# Reading a Binder Interface on an IS3 Family Transposase, Swap by Swap

The surface in question belongs to an IS3 family transposase from *Cytobacillus oceanisediminis*, or possibly one domain of it. Transposases of this kind move mobile pieces of DNA. The patch that the binder covers is built from two helices and the loops around them. Greasy side chains run through its middle, acidic ones are scattered among them, and a glycine-rich loop lies along one edge.

The binder is a minibinder of 86 residues, folded into three helices. Its second and third helices face the target, while the first makes no listed contact. Both the structures and the verdicts here are computed predictions; nothing has been measured at the bench.

Target sequence: MSKKAVSKSGKGGGNIPRRIKYELVDELRGTYPVSWLLEIAYIKPASYYKWKKTNVKRKEKAKDEQVIREHIWGIHFMHPEFGRPRITDELNENGYLINHKKVYRLMTEMDIQSV

Starting binder sequence: PSSEEMRDMALEVVSEMVDRAKRRHPDLGEEFAQELDALEPFAKRLIVRLEREGFVEKFADVLEMAAEKLKKIIEKFKKKKAAAAQ

This is the structural model for those sequences.
Amino acid sequence: MSKKAVSKSGKGGGNIPRRIKYELVDELRGTYPVSWLLEIAYIKPASYYKWKKTNVKRKEKAKDEQVIREHIWGIHFMHPEFGRPRITDELNENGYLINHKKVYRLMTEMDIQSV
Amino acid sequence: PSSEEMRDMALEVVSEMVDRAKRRHPDLGEEFAQELDALEPFAKRLIVRLEREGFVEKFADVLEMAAEKLKKIIEKFKKKKAAAAQ
């Protein structure tokens, strides 16, 4: 039997996904002291700030992608005949620095294909 | 019982846990109450989030974590009160 099974005897809420704990600390820190929240969650500050740094980068990337997705959808809606290369060209002409591989990935995720 | 019913029961346990601590220790002061005011919403939102993500089996872990932390907060402020009386 592993030490993980023994530590699951309820100490510090080890069975609770840390991502959820981090998200709640981040959500509630505007109202309550971060130090209290981290103590409640049994999270070391270094662990939280490492997660937060990575999470900020992920959210910034997702916001950029959301804008690009909206543009791809708009181009497809107005020009259903435009394929992946043409849509990539249109995005670049509108100031987005994006390569065709990323555009193809996004279109696949959005279930978009030319008519 | 449904995950929603188990959620509601767990939320009530958190409320009762905090209310009982406040009733049993009225002499520990406002800072004590403020720390309980942080504990309660954290535990409750954790339960709601776990239910939404399908982790209903982890409600007991949240209740245990909350009870353990509550006990530590009570001990902390009993020590502060005893020290202030010296």

On the target, Ile16, Ile20, Leu24, Leu28, Ile40 and Ala41 supply most of the greasy surface. Glu23, Glu27 and Glu39 supply negative charge, and Trp36, Tyr32 and Tyr42 add aromatic rings. The binder's helix 2 lies over the greasy stretch, with Phe42, Leu46 and Leu50 facing it and Arg45 and Arg49 pairing with the acids. Helix 3 covers the loop at Asn15 and reaches Tyr42 and Glu39.

Each step below swaps one or two binder residues in the current lead, meaning the best design so far. A swap is carried forward only if the prediction favors it over that lead.

## Step 1: F42K/E68D

Two binder residues change together: Phe42 in helix 2 becomes lysine, and Glu68 in helix 3 becomes aspartate. The pair comes out behind in the prediction, so the starting design remains the current lead.

Phe42 begins in a greasy setting, touching the target's Leu24, Leu28, Ile40 and Ala41. Glu68 has only light contact with the glycine-rich loop and Tyr42. The model places neither new side chain reliably. Putting a charged lysine among greasy neighbors is a plausible cause, but this step cannot separate the two swaps.

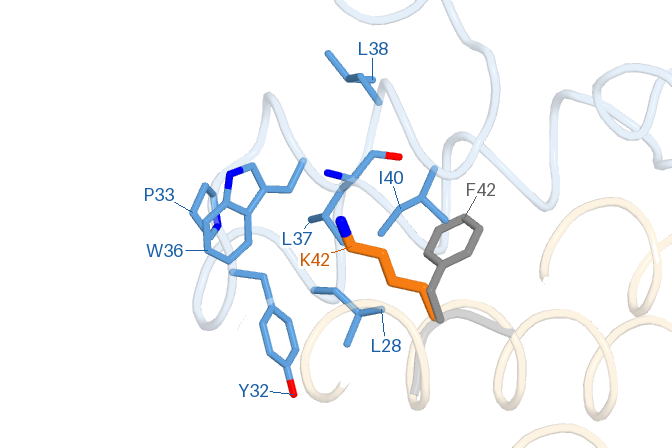
F42K laid onto the earlier design's pose, with the old side chain gray, the new one orange and target residues including Leu28, Trp36 and Ile40 blue. Throughout, dashed lines are the polar contacts of just the one model drawn; the text goes by what most predictions agree on, which may be fewer bonds.

## Step 2: L50K

Leu50, further along helix 2, becomes lysine. This swap is predicted to destabilize the complex, and the current lead stays as it was.

In the lead, Leu50 rests against the target's Ile16, one greasy side chain on another. The lysine has no dependable position in the model. The likely cost is that a charged group replaces a greasy one beside Ile16.

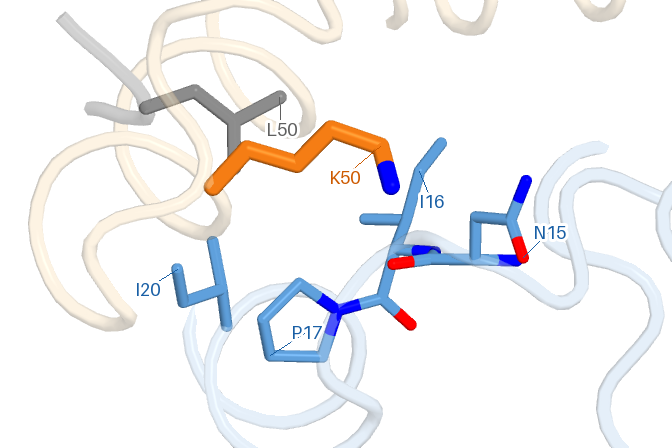
L50K laid onto the earlier design's pose, with the target's Asn15, Ile16, Pro17 and Ile20.

## Step 3: E53R/K69L

Glu53, near the end of helix 2, becomes arginine, and Lys69 in helix 3 becomes leucine. Together they are expected to reduce affinity, and the lead does not change.

Glu53 has a mixed position: it pairs with the target's Arg19 and touches Ile20, but it also sits near Glu23, which carries the same charge. Lys69 forms a salt bridge with Glu39 and lies against Ile40. Neither replacement is placed with confidence. Both original salt bridges depend on charges that the swaps remove or reverse, which may explain the loss, though the share owed to each is unknown.

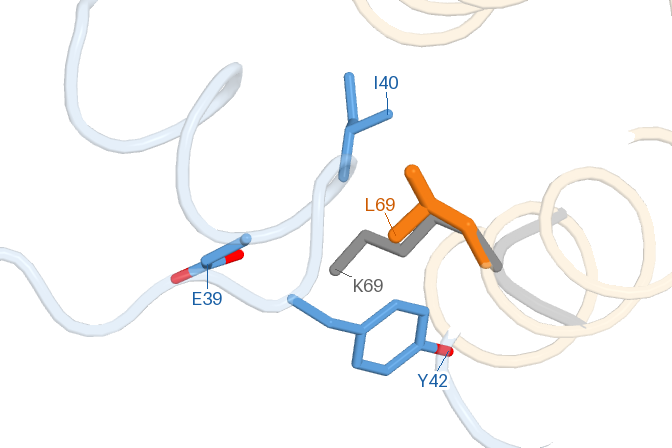
K69L laid onto the earlier design's pose, with the target's Glu39, Ile40 and Tyr42.

## Step 4: R45H

Arg45, in the middle of helix 2, becomes histidine. The prediction calls it level with the current lead, so the arginine is kept.

Arg45 pairs with the target's Glu27 and touches Leu28. His45 gives up both contacts and leans on Leu24 instead. Elsewhere, the binder's Met65 gains contact with Gly12, and Glu68 gains a hydrogen bond to that glycine's backbone. These gains may offset the lost salt bridge.

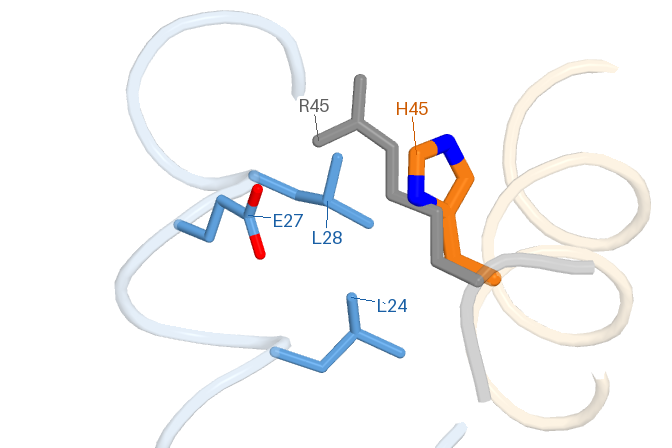
R45H beside the target's Leu24, Glu27 and Leu28.

## Step 5: K58W

Lys58, at the start of helix 3, becomes tryptophan. The modelled interface deteriorates, and the current lead is retained.

The lysine hydrogen-bonds to the backbone of the target's Asn15 and also touches Asn15 and Pro17. Tryptophan is much bulkier and carries no charge, and the model finds no trustworthy position for it. Its size probably suits this loop poorly.

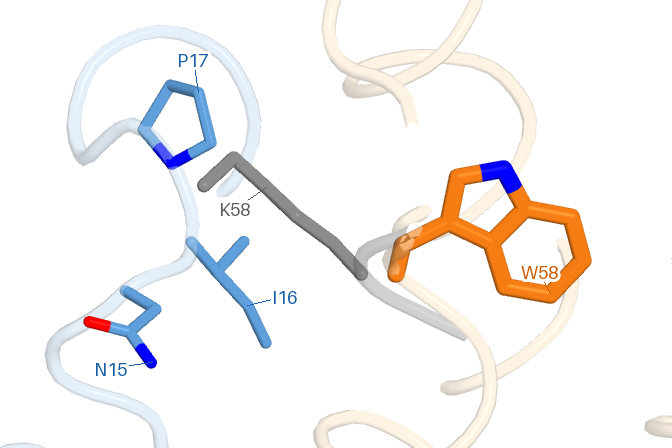
K58W laid onto the earlier design's pose, with the target's Asn15, Ile16 and Pro17.

## Step 6: E53S/E68D

Glu53 becomes serine, and Glu68 becomes aspartate. This pair comes out ahead in the prediction and becomes the current lead.

Ser53 keeps only slight contact with the target's Ile20. It gives up the salt bridge to Arg19, but it also removes a negative charge from beside Glu23. Asp68 now lies against Lys11 and hydrogen-bonds to Tyr42, where Glu68 made only light contact. In the same model, the binder's Leu46 gains Ile20 and Arg49 gains Leu24, while Phe55 loses Pro17.

Less repulsion near Glu23 and firmer contacts at position 68 could both contribute. Because the swaps arrive together, neither can be credited alone.

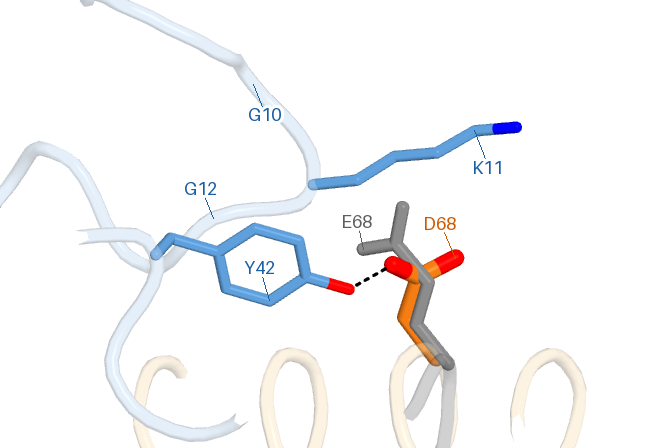
E68D beside the target's Gly10, Lys11, Gly12 and Tyr42.

## Step 7: Q34V

Gln34, near the start of helix 2, becomes valine. It is predicted to destabilize the complex, so the lead from step 6 stands.

Both side chains touch the target's Trp36, so the local contact survives. Changes appear further away: Leu46 loses Ile20 and Arg49 loses Leu24, while Phe55 regains Pro17 and Lys69 regains its salt bridge with Glu39. With losses and gains side by side, the contacts do not clearly explain the result.

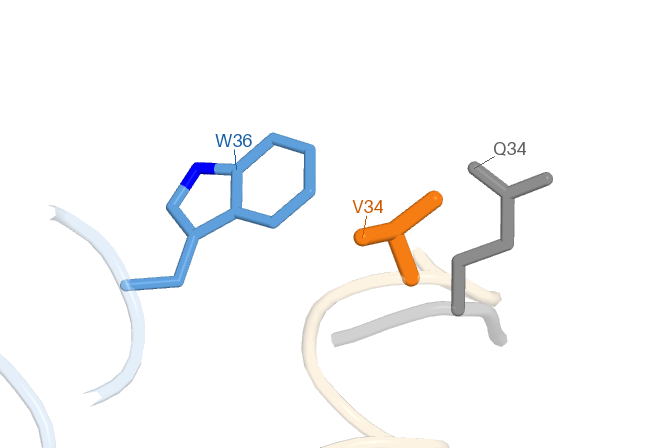
Q34V beside the target's Trp36.

## Step 8: L46K

Leu46, one of the greasy residues of helix 2, becomes lysine. The modelled interface deteriorates by a large margin, and the current lead is unchanged.

Leu46 touches the target's Ile16, Ile20 and Leu24 all at once. The lysine cannot be placed with confidence. A charged side chain is a poor match for three greasy neighbors, which likely accounts for much of the drop.

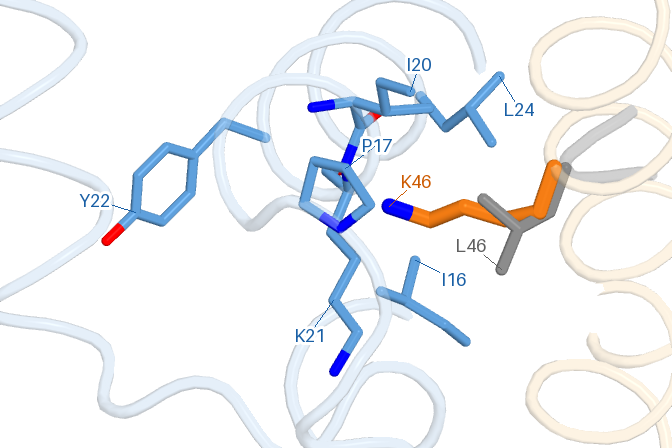
L46K laid onto the earlier design's pose, with target residues including Ile16, Ile20 and Leu24.

## Step 9: K72R

Lys72 in helix 3 becomes arginine, so the positive charge is preserved. Even so, the swap comes out behind in the prediction, and lysine stays in the lead.

Lys72 only grazes the target's Tyr42. Arg72 seems to do more, lying against that tyrosine and hydrogen-bonding to it. Meanwhile, the binder's Asp68 loses its contact with Lys11. That loss may matter, but the contacts do not settle why the design falls back. An added contact is no guarantee of a better prediction.

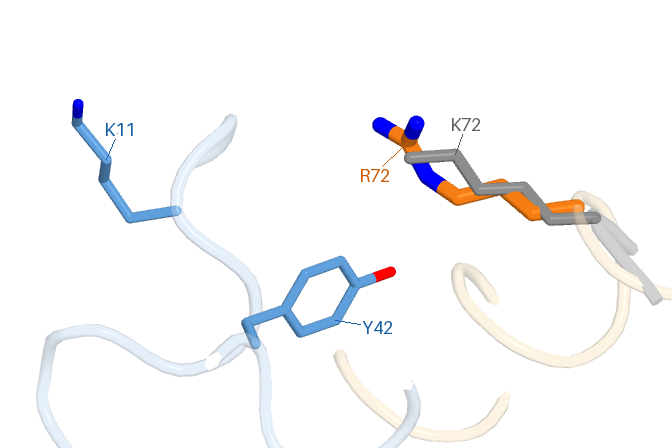
K72R beside the target's Lys11 and Tyr42.

## Step 10: H25Y

His25, in the loop between helices 1 and 2, becomes tyrosine. It is expected to reduce affinity, and the current lead carries on unaltered.

Neither side chain has a steady contact with the target. The one listed change is a gain, with the binder's Met65 now touching Ile16. Nothing in the contacts explains the poorer outcome.

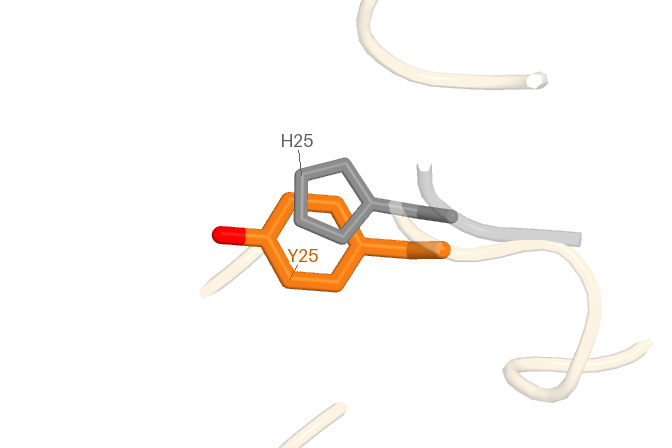
H25Y, with no target residue close enough to be drawn.

## Step 11: K58T

Lys58 is tested again, this time as threonine, a small polar residue. The complex is predicted to be less stable, and the lead keeps its lysine.

Thr58 still touches the target's Asn15, but it loses the hydrogen bond to that residue's backbone and the contact with Pro17. Met65 also loses Gly13. Two gains appear elsewhere, Phe55 with Pro17 and Lys72 with Tyr42, yet the prediction still falls. Threonine is shorter than lysine and uncharged, so it probably cannot replace what lysine does here.

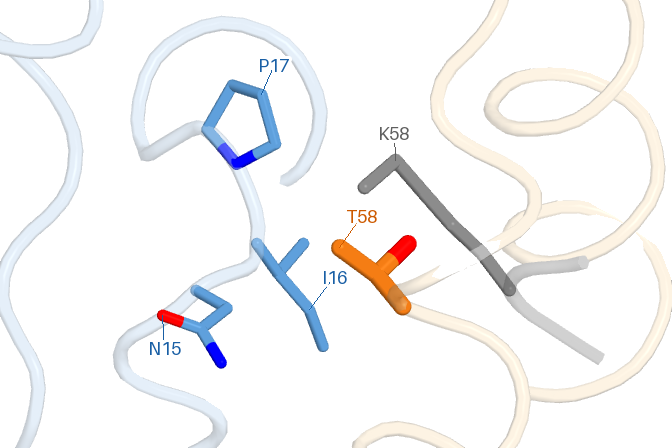
K58T beside the target's Asn15, Ile16 and Pro17.

## Step 12: F42W

Phe42 becomes tryptophan, exchanging one aromatic side chain for a larger one. This comes out far behind in the prediction, and phenylalanine remains in the current lead.

Phe42 now touches Val25 as well as Leu24, Leu28, Ile40 and Ala41 on the target. Tryptophan has no reliable placement among them. Since it is also aromatic, the extra bulk is the likelier problem.

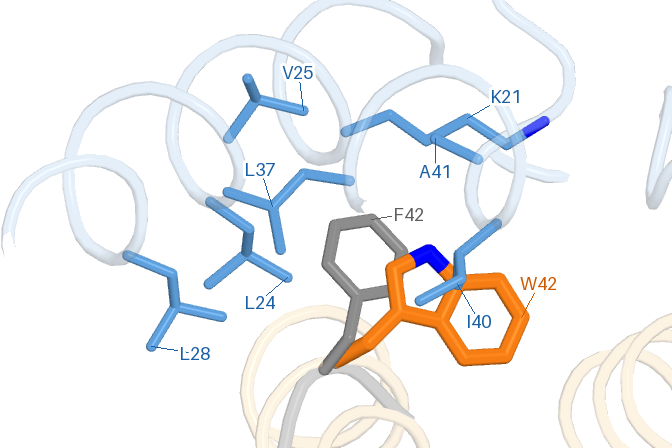
F42W laid onto the earlier design's pose, with target residues including Leu24, Val25, Leu28 and Ile40.

## Step 13: E35Q

Glu35 in helix 2 becomes glutamine, similar in size but without the charge. The swap is predicted to stabilize the complex, and it becomes the current lead.

Glu35 touches the target's Trp36 but sits near Glu39, another negative charge. Gln35 keeps the tryptophan contact and ends that clash of like charges, which is the simplest reason for the gain. The binder's Lys76 also forms a salt bridge with Glu39, and Phe42 reaches Lys21, while Asp68 loses its contact with Lys11.

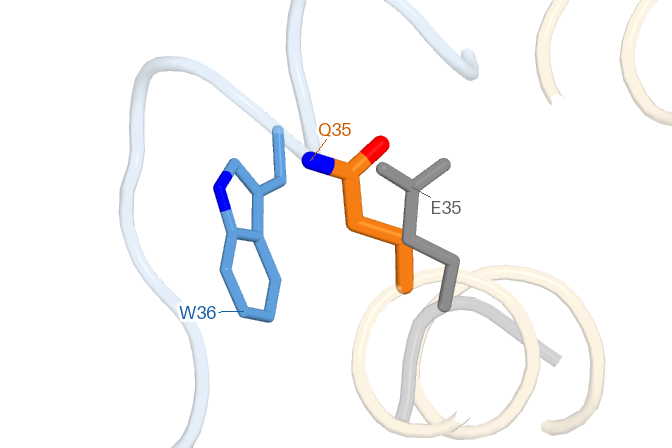
E35Q beside the target's Trp36.

## Step 14: P41L

Pro41, within helix 2, becomes leucine. The modelled interface improves, and the current lead now carries Leu41.

The proline touches only Tyr32 on the target. Leucine keeps that contact and adds Leu28, so more greasy surface is covered, a likely source of the improvement. There are costs: Asp37 loses the hydrogen bond its backbone makes to Tyr32, Arg45 loses Leu28 and Leu46 loses Ile20. The prediction favors the exchange despite them.

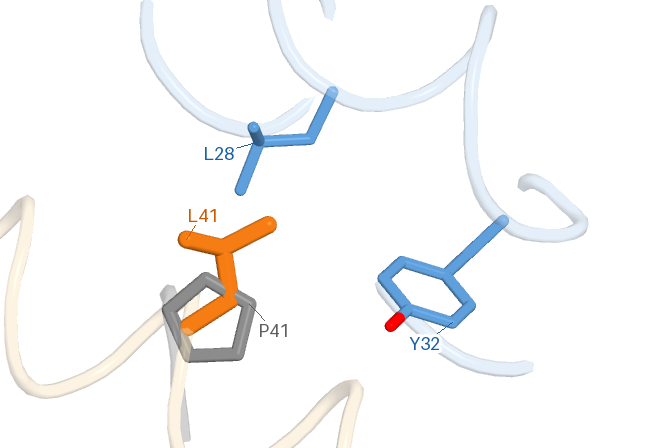
P41L beside the target's Leu28 and Tyr32.

## Step 15: A83E

Ala83, near the end of helix 3, becomes glutamate. The prediction shows no real change, and alanine is kept in the lead.

Neither residue has a steady contact with the target, and no other contact is listed as changing. A position this remote from the interface would be expected to have little influence.

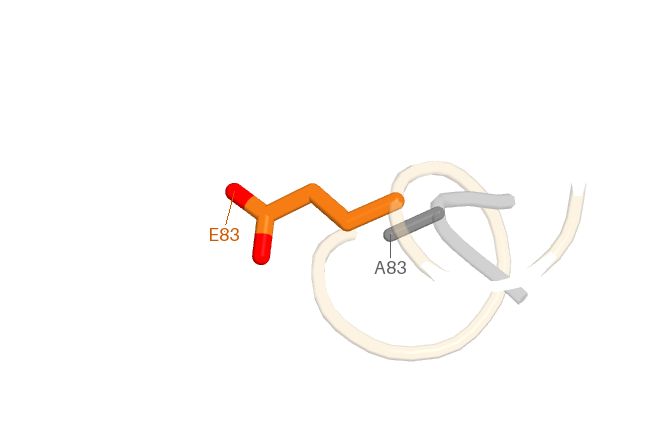
A83E, with no target residue close enough to be drawn.

## Step 16: S15K

Ser15 in helix 1 becomes lysine. Predicted affinity holds about level, so the current lead is not replaced.

This helix faces away from the contacts, and neither serine nor lysine touches the target steadily. Phe42 picks up Val25, but that addition brings no clear predicted benefit.

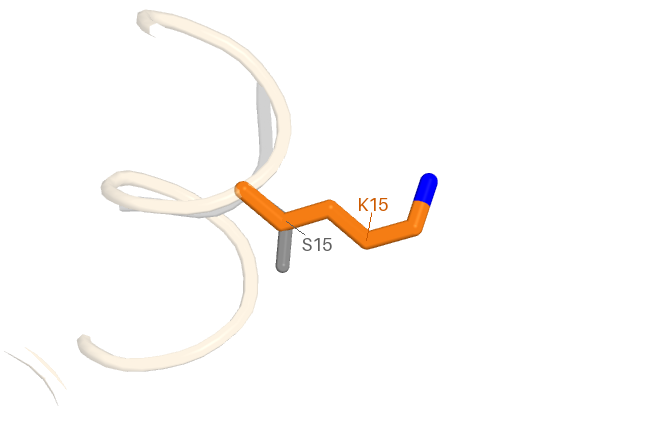
S15K, with no target residue close enough to be drawn.

## Step 17: R45E

Arg45 becomes glutamate, which reverses its charge. The design is predicted to perform about as well as the current lead, which keeps the arginine.

Arg45 touches the target's Leu24 and pairs with Glu27. Glu45 retains Leu24 but loses the salt bridge, and Arg49 also loses its pairing with Glu23. Phe42 gains Val25. One might expect a penalty for placing a negative charge in this acidic area, and the contacts do not explain why none appears.

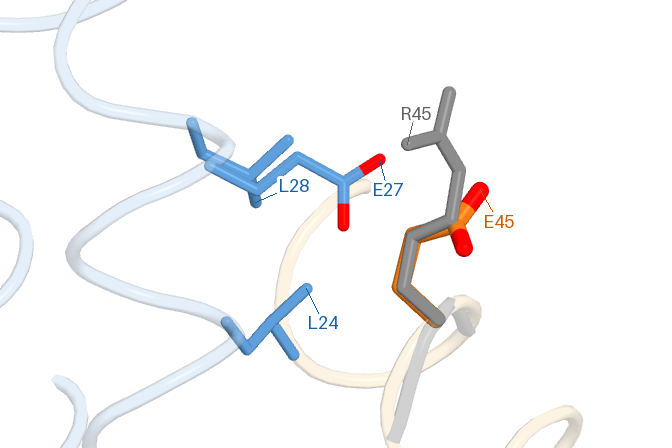
R45E beside the target's Leu24, Glu27 and Leu28.

## Step 18: K72H

Lys72 becomes histidine. The modelled interface neither improves nor deteriorates appreciably, and lysine stays.

In this lead, Lys72 hydrogen-bonds to the target's Tyr42. His72 has no steady contact at all, yet the prediction barely responds. That hydrogen bond therefore seems to contribute little.

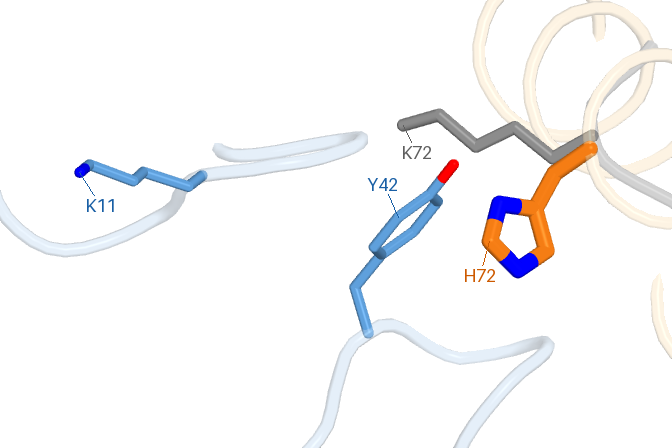
K72H beside the target's Lys11 and Tyr42.

## Step 19: Q35E

Gln35 becomes glutamate, restoring the charge that step 13 removed, now with Leu41 present. It comes out behind in the prediction, and the current lead keeps its glutamine.

Glu35 still touches the target's Trp36, but it again sits close to the like-charged Glu39. Since the tryptophan contact is the same either way, repulsion from Glu39 is the probable cost.

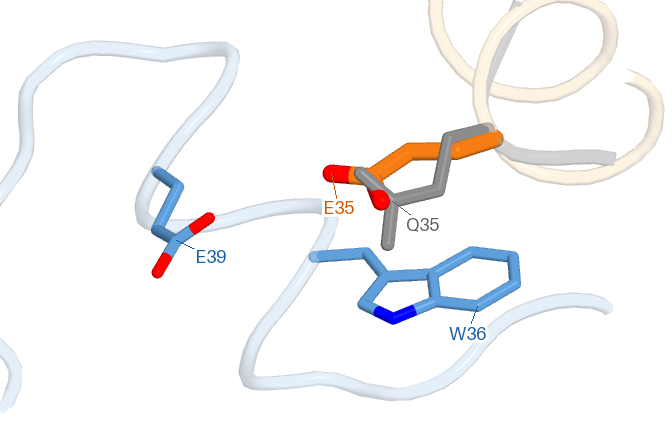
Q35E beside the target's Trp36 and Glu39.

## The Best Design

The best design overall is the lead from step 14. It carries E35Q, P41L, E53S and E68D, and it is predicted to be far better than the starting design, with a confidently modelled interface.

Final binder sequence: PSSEEMRDMALEVVSEMVDRAKRRHPDLGEEFAQQLDALELFAKRLIVRLERSGFVEKFADVLEMAADKLKKIIEKFKKKKAAAAQ

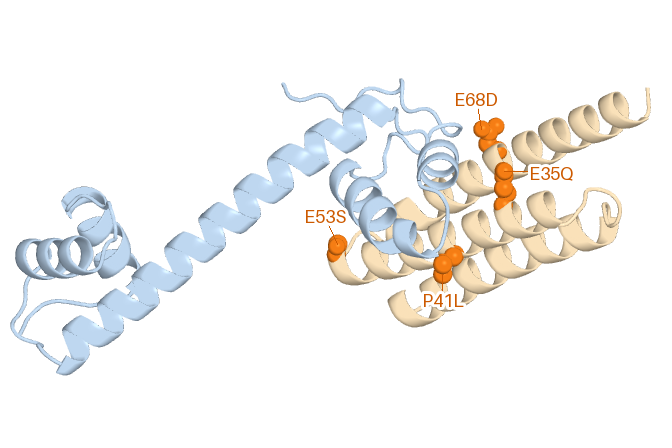
The whole final complex, with the target pale blue, the binder pale orange and the side chains that differ from the start shown as orange spheres.

## What This Target Wants from a Binder

The predictions favor a greasy face on helix 2 set against the target's own greasy surface. Position 42 wants phenylalanine: tryptophan is far worse, and lysine also fails, though it was tried alongside E68D. Positions 46 and 50 want leucine near Ile16, and lysine is unfavorable at both, most severely at 46. At position 41, leucine is favored over proline, probably because it reaches Leu28 as well as Tyr32.

Charge needs to be judged against the nearest target residues. Beside Trp36 and Glu39, position 35 favors neutral glutamine over glutamate, the clearest lesson here because it was tested in both directions. Position 34 favors glutamine over valine, for reasons the contacts leave open. Serine at 53 and aspartate at 68 are favored as a pair, but their separate effects are unknown. Lysine at 69 can engage Glu39, though its replacement by leucine was tested only together with E53R.

At the Asn15 loop, position 58 favors lysine. Tryptophan and threonine both fall behind, and neither shows lysine's hydrogen bond to the Asn15 backbone.

Other positions are more tolerant. Histidine and glutamate at 45 match arginine in the prediction, so its salt bridge with Glu27 does not appear essential. At 72, histidine matches lysine while arginine does worse, even with more contact to Tyr42. Away from the interface, A83E and S15K change little, but H25Y is unfavorable, so a lack of contact does not make a position free to change.

Overall, the predictions advise against putting charge into the greasy center, forcing extra bulk into position 42, or leaving a negative side chain beside Glu39. They also caution against judging a swap by the number of contacts it adds.